# Substitutions in a minibinder designed against D-galactarate dehydratase

The target is D-galactarate dehydratase from Rhodobacterales, possibly a single domain of it: MRRTAGLCLVLALGACAAVPKGGPEPAPAEPAVPVAAVRPPPPQARTAEEFDTTTPAQREAARAAPRGGDARLGLSVASLGDPTDPGFWAVTPLVTRVRPGRLVDPVTGISVQVELRPRDAAPGAGTLVSLPTMRALGVPLTALREIAIHAAQ

The starting design is a 71-residue minibinder: NEYEAAEDLIESGENEDSFELGVAMFLSAVRNGDEKMIDAIYRVAADSPEKREALEKIIEEAKEELKKHAQ

Here is the predicted structure of the unmutated complex.
Amino acid sequence: MRRTAGLCLVLALGACAAVPKGGPEPAPAEPAVPVAAVRPPPPQARTAEEFDTTTPAQREAARAAPRGGDARLGLSVASLGDPTDPGFWAVTPLVTRVRPGRLVDPVTGISVQVELRPRDAAPGAGTLVSLPTMRALGVPLTALREIAIHAAQ
Amino acid sequence: NEYEAAEDLIESGENEDSFELGVAMFLSAVRNGDEKMIDAIYRVAADSPEKREALEKIIEEAKEELKKHAQ
Repeated sequence: MRRTAGLCLVLALGACAAVPKGGPEPAPAEPAVPVAAVRPPPPQARTAEEFDTTTPAQREAARAAPRGGDARLGLSVASLGDPTDPGFWAVTPLVTRVRPGRLVDPVTGISVQVELRPRDAAPGAGTLVSLPTMRALGVPLTALREIAIHAAQ
Repeated sequence: NEYEAAEDLIESGENEDSFELGVAMFLSAVRNGDEKMIDAIYRVAADSPEKREALEKIIEEAKEELKKHAQ
């Protein structure tokens, strides 16, 4: 039975300003270029250009600055994913559910907005990146390239 | 499907761009341990010692890159 509670409350240095005042949670972010908007490559595709069915307008939209803020999730080593799967996407262990995001090459500063997809693997397993995204980043398709992964807010 | 695309690029890729894309897919498969893709590509290269030699060099390079990334 002690009455030191009053002093401890005054000294609650770590508890100050915990204002739980949140506005409405924003709607989920929408992708800059939905993957469904990109046509699949034709079955006779044989070159990177033929597999990349994105239009110049779609590439411009994907490279544009994101409209909202984003959160940097970390670095990951990018390698080429399935070129028959169209659109701007990345499969990464750094997310647990599908969400919009972007990849940034920290050396060049080039940024591409993508659909982030979860990969059931350890965080160091790397990220599989769509062919149009690799080309938009200016990364050779055979390269291992360390990239930053951001999720849209 | 992805496996059929890789097979077509390696088997019938007469131009440098098509073969290089197949190589990129193979390198990614080696890096990520995709044994089905690796096997599919080796099968279509079976009749070409030149293609098999190229794939073996890719595997050697991929092993060296993996050592550098410590993963």

The site includes helical target residues F51 and L131, strand residues V77, S79 and L80, and loop residues R46, T47, D82, P83, R119, L141, T142 and L144. Binder helix 1 lies against R46, F51 and D82, while helix 2 runs from F51 past L80 to L144. All structures and outcomes are model-based predictions, untested by experiment.

Substitutions always refer to the binder. Each design is built from, and compared with, the best so far, called the working design.

## 1. E2D+D8N+E20Y+Q71E

In helix 1, E2 rests against the like-charged target D82 and D8 forms a salt bridge with target R46. E20 in helix 2 grazes target T142, and terminal Q71 has no steady contact. The variant is predicted to be strongly affinity-lowering. Y20 hydrogen-bonds to T142, but D2 remains beside D82 and neutral N8 loses the salt bridge. That loss may contribute, although no substitution is isolated.

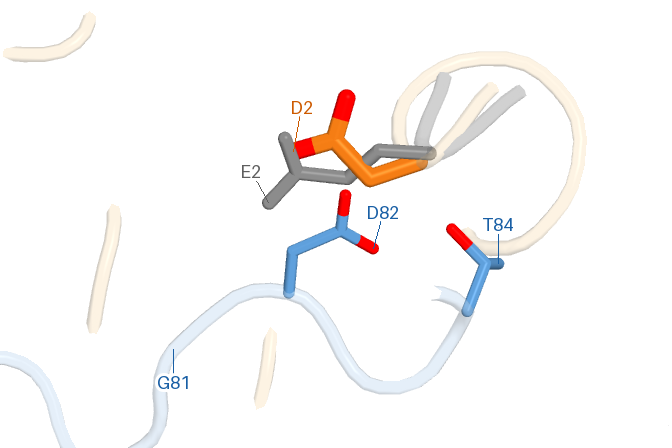
E2D near target G81, D82 and T84, with the old side chain gray, the new one orange and target residues blue. Each close-up shows one of several predicted models, with close polar atoms joined by dashes; the text counts only contacts that most of the models share.

## 2. L9I+L21F

L9 in helix 1 contacts target R46 and F51, and L21 in helix 2 contacts target F51 and L131. In our computational screen, the pair is predicted to weaken binding greatly. No reliable pose emerges. Both replacements are hydrophobic, so the area around F51 may be sensitive to shape, whether isoleucine's branching or phenylalanine's bulk.

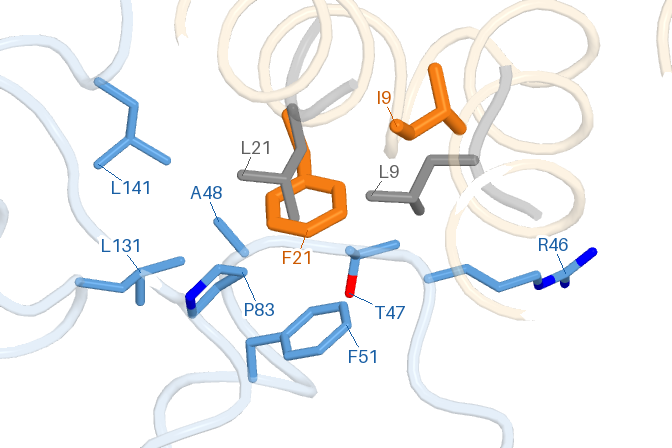
L21F and L9I near target R46, F51 and L131.

## 3. L9F+E20A+M25Y+R31M

L9 sits against target R46 and F51. Along helix 2, E20 skims target T142, M25 lies on P83 and R31 on L144. These substitutions sharply weaken the modelled interaction. The binder cannot be placed confidently. The added rings might crowd the interface, but the cause is unresolved.

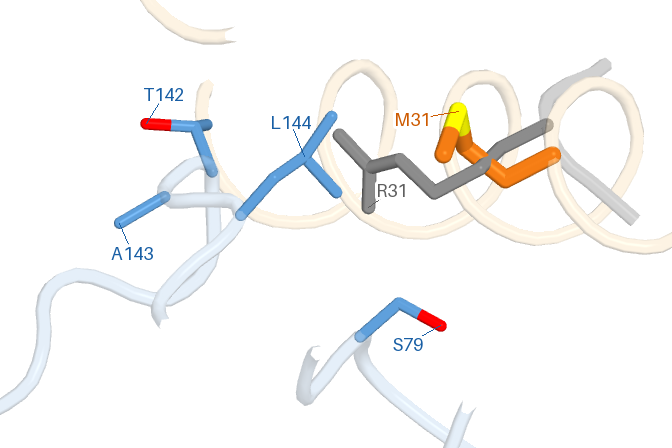
R31M near target S79, T142 and L144.

## 4. D8E+S18M+E20D+L27N

D8 pairs with target R46, whose backbone hydrogen-bonds to S18 in the binder's loop. E20 and L27 both reach target T142, E20 only marginally. The predicted effect is highly unfavorable. The pose becomes uncertain. Methionine lacks serine's hydroxyl and asparagine offers less nonpolar surface than leucine, either of which could matter.

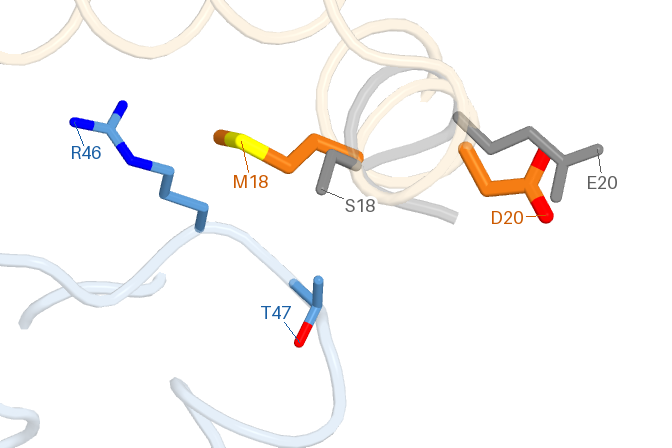
S18M and E20D near target R46 and T47.

## 5. A5Y

A5 in helix 1 touches target F51. Tyrosine here pushes predicted binding downward. Y5 nevertheless hydrogen-bonds to the backbone of target P42 and P43 and lies against P43, F51 and T84. These contacts do not explain the decline, and show that a richer interface need not be a better one. The starting sequence remains the working design.

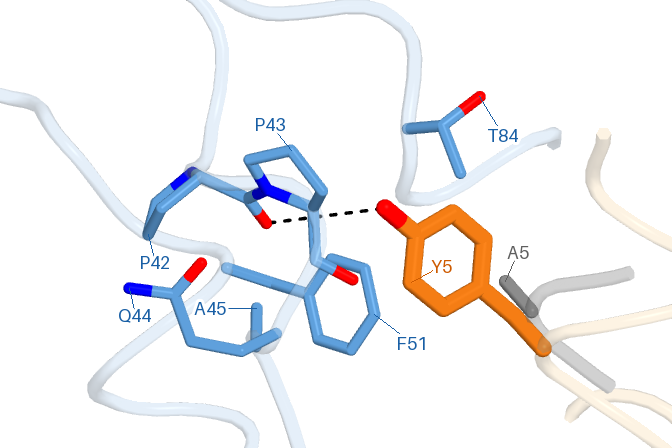
A5Y near target P42, P43, F51 and T84.

## 6. R31F

R31 in helix 2 leans on target L144. The variant is predicted to be affinity-enhancing. F31 contacts both V77 and L144 of the target, and binder L27 now reaches L144 too. A broad, uncharged ring probably covers this hydrophobic patch better than arginine does. R31F enters the working design.

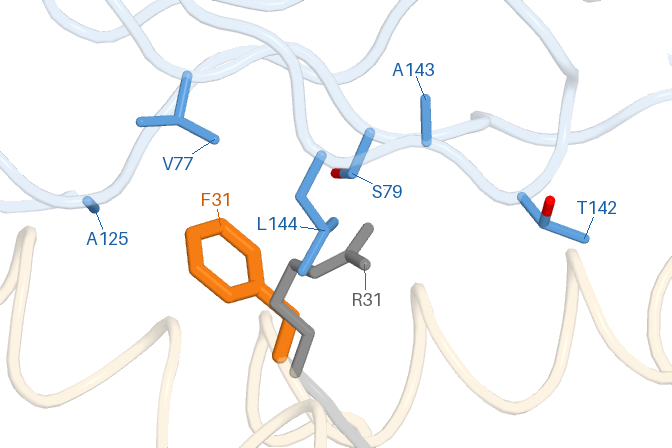
R31F near target V77, S79 and L144.

## 7. S12D+N15Y+L27T+S28Y

S12 in helix 1 and loop residue N15 brush target R46 and T47, respectively. L27 contacts target T142 and L144, and S28 hydrogen-bonds to the backbone of target L80. Binding is predicted to weaken substantially. D12 gains a salt bridge with R46, but T27 leaves T142, Y28 trades L80 for target L128, and binder N32 loses its hydrogen bond to target S79. The bulky tyrosine plausibly disrupts this polar cluster, though it is not tested alone.

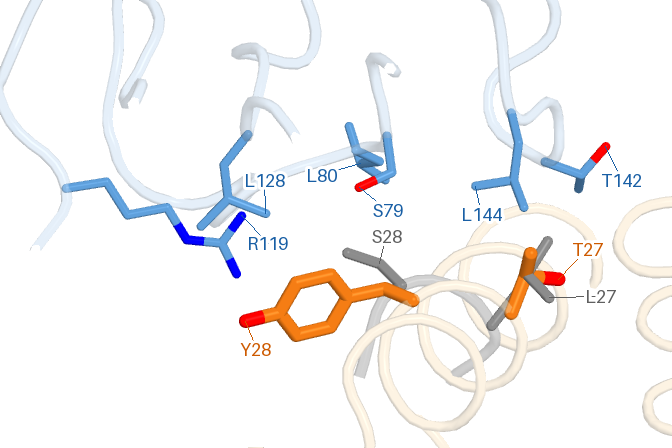
S28Y and L27T near target S79, L80, L128 and L144.

## 8. A5Y+N15K+L27K+E61K

A5 now only grazes target F51 and T84, and N15 grazes T47. L27 lies on target T142 and L144, while E61 in helix 4 has no steady contact. Together, the substitutions strengthen the modelled interaction. Y5 settles on target P83, K27 hydrogen-bonds to the T142 backbone, and binder E2 leaves the like-charged D82. These changes may outweigh placing K15 near the positive target R46.

No single substitution can be credited, and A5Y fared worse alone in design 5, so its context probably matters. All four are carried forward.

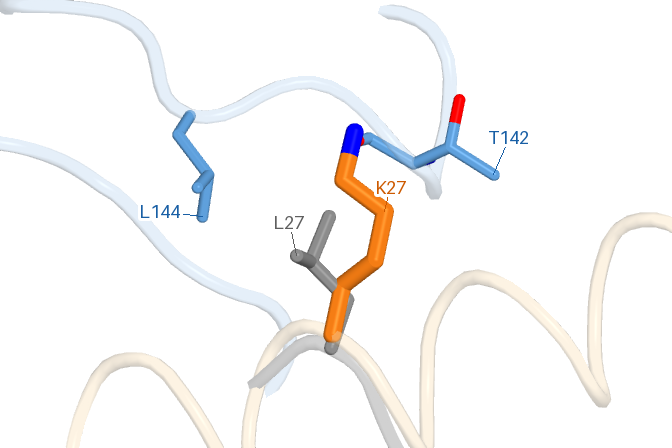
L27K near target T142 and L144.

## 9. E65I

E65 in helix 4 makes marginal contact with target T142. Isoleucine is predicted to be unfavorable. I65 rests more fully on T142, and binder D8 regains its salt bridge with target R46, so the contacts do not account for the result. E65 is retained.

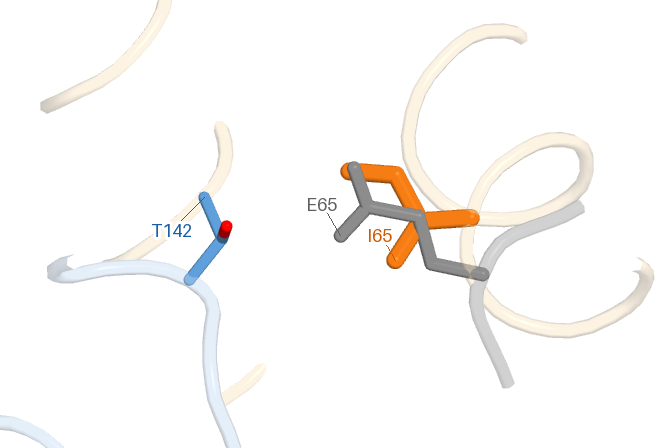
E65I near target T142.

## 10. F31Y+E65H

F31 covers target V77 and L144, and E65 skirts target T142. The pair leaves predicted binding about where it was. Y31 keeps the contacts of phenylalanine, and H65 rests on T142. The patch seems to tolerate either ring, although opposing effects could cancel. Neither substitution is kept.

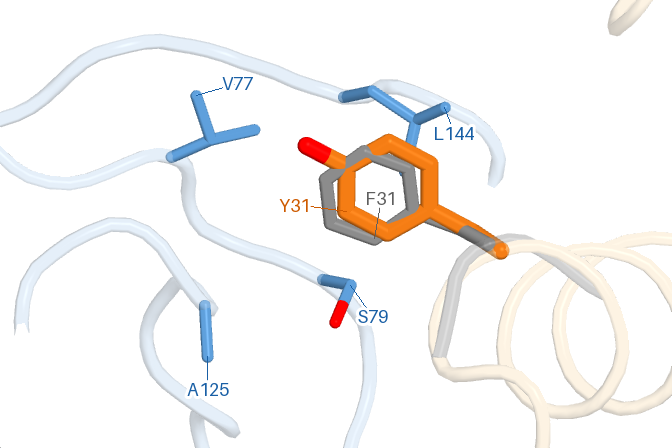
F31Y near target V77 and L144.

## 11. F31L

The F31 ring spans target V77 and L144. The leucine variant is predicted to be strongly affinity-lowering. It yields no dependable pose. Hydrophobicity alone is apparently insufficient, and leucine may lack the reach and flat surface that phenylalanine and tyrosine share.

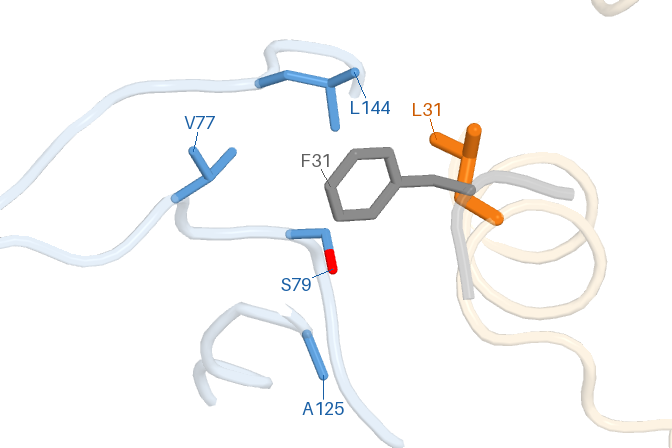
F31L near target V77 and L144.

## 12. L21E

L21 in helix 2 sits against target F51. Glutamate is predicted to weaken binding severely. The placement of the binder becomes uncertain. Burying a carboxylate against a nonpolar ring is likely to be costly. Together with design 2, this suggests that position 21 needs a hydrophobic side chain of suitable shape.

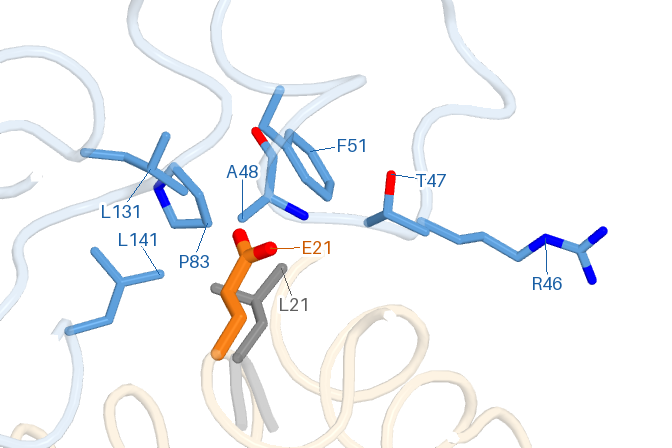
L21E, laid onto the earlier design's pose, near target F51, P83 and L131.

## 13. S12E+M25L

S12 now hydrogen-bonds to the backbone of target R46, and M25 lies on target P83. The modelled interaction is much weaker with this pair. E12 touches R46 without that bond, although binder S18 forms one instead, and L25 contacts target L80 as well as P83. The loss of the small serine or of methionine's flexibility could be responsible, but the contacts give no clear answer.

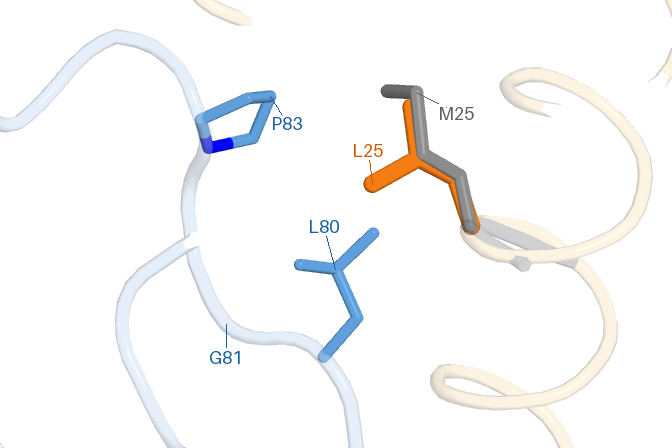
M25L near target L80, G81 and P83.

## 14. M25Q+F31Y

M25 contacts target P83, and F31 contacts target V77 and L144. The predicted effect is very unfavorable. Both replacements keep those partners. Because F31Y was tolerated alongside E65H in design 10, M25Q is the likelier cause, perhaps because a polar amide suits the proline ring poorly.

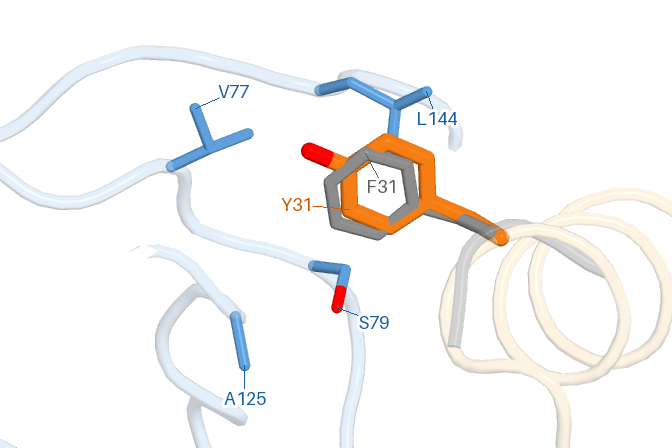
F31Y near target V77, S79 and L144.

## 15. S28F

S28 in helix 2 fits against target L80 and hydrogen-bonds to its backbone. Phenylalanine drives predicted binding steeply downward. No trustworthy pose is found. The ring cannot supply serine's hydrogen bond and probably lacks room, consistent with the result for S28Y in design 7.

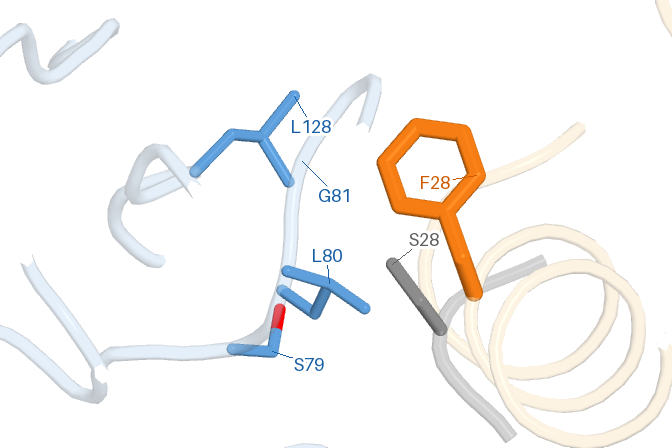
S28F near target S79, L80 and L128.

## 16. E60K+H69E

E60 and H69 lie in helix 4, and neither contacts the target steadily. The variant is predicted to be affinity-enhancing. K60 also has no steady contact, and E69 only brushes target T142 and L144, so direct contacts explain little. Altered charge distribution or helix stability may be involved. Both substitutions join the working design.

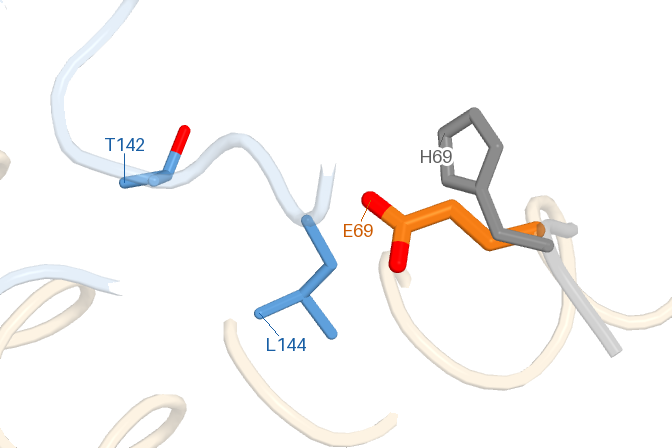
H69E near target T142 and L144.

## 17. A24S+K27H

A24 in helix 2 nestles against target L141 and T142. K27 contacts target T142 and L144 and hydrogen-bonds to the T142 backbone. Binding is predicted to weaken markedly. S24 keeps its neighbors, and H27 keeps the hydrogen bond but no longer lies against T142. Binder S12 also loses its bond to target R46. A hydroxyl beside nonpolar L141, or the shorter reach of histidine, may be at fault.

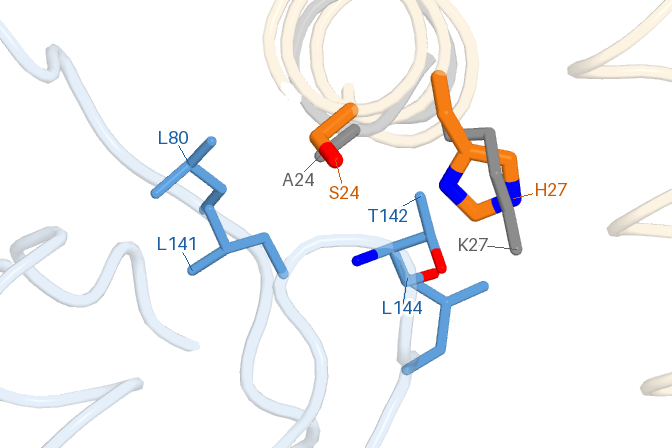
A24S and K27H near target L141, T142 and L144.

## 18. D8Y+E11Q

In helix 1, D8 now lightly touches target F51 and T84, while E11 forms a salt bridge with target R46. The modelled interaction is essentially unchanged. Y8 lies against F51 and T84 and hydrogen-bonds to the backbone of target P43, whereas Q11 and binder S12 lose their bonds to R46. Gains and losses may balance, and the pair is not adopted.

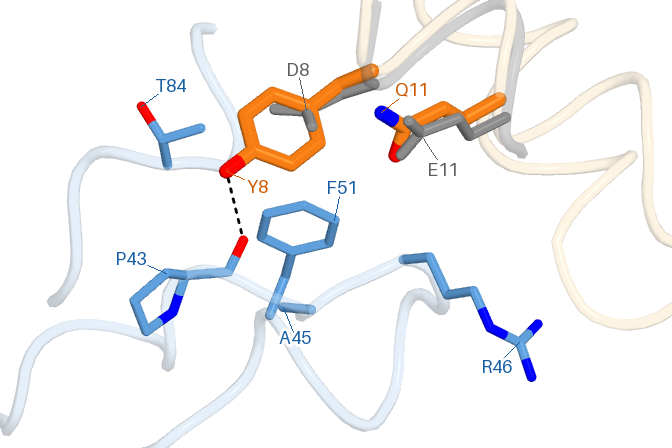
D8Y and E11Q near target P43, R46, F51 and T84.

## The final design and what the target favors

Design 16 is the best overall, with a confidently modelled interface and far better predicted binding than the start. It carries A5Y+N15K+L27K+R31F+E60K+E61K+H69E.

Its sequence is: NEYEYAEDLIESGEKEDSFELGVAMFKSAVFNGDEKMIDAIYRVAADSPEKREALEKIIKKAKEELKKEAQ

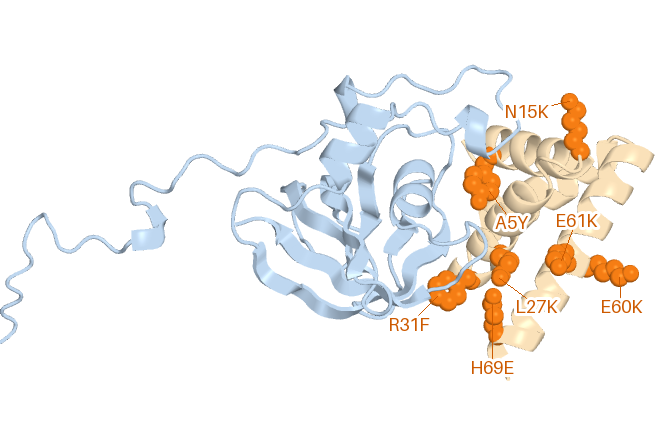
The final complex, with the target pale blue, the binder pale orange and side chains that differ from the start as orange spheres.

The predictions favor an interface carried by binder helix 2. Single substitutions give the clearest guidance: an aromatic ring at 31 over target V77 and L144, nonpolar leucine at 21 against target F51, and a small hydrogen-bonding serine at 28 beside target L80. Combined substitutions more tentatively support alanine at 24 against target L141, methionine at 25 on P83, and a long lysine at 27 reaching the T142 backbone. N32, never varied, hydrogen-bonds to target S79 and R119.

In helix 1, Y5 contacts target P83, and E11 and S12 engage target R46, although the bonds to R46 appear exchangeable for other contacts. Surface changes in helix 4 can also help.

The predictions disfavor bulk at 28, negative charge at 21, leucine at 31 and isoleucine at 65, and probably polar side chains at 24 and 25. Extra contacts alone do not reliably improve predicted binding.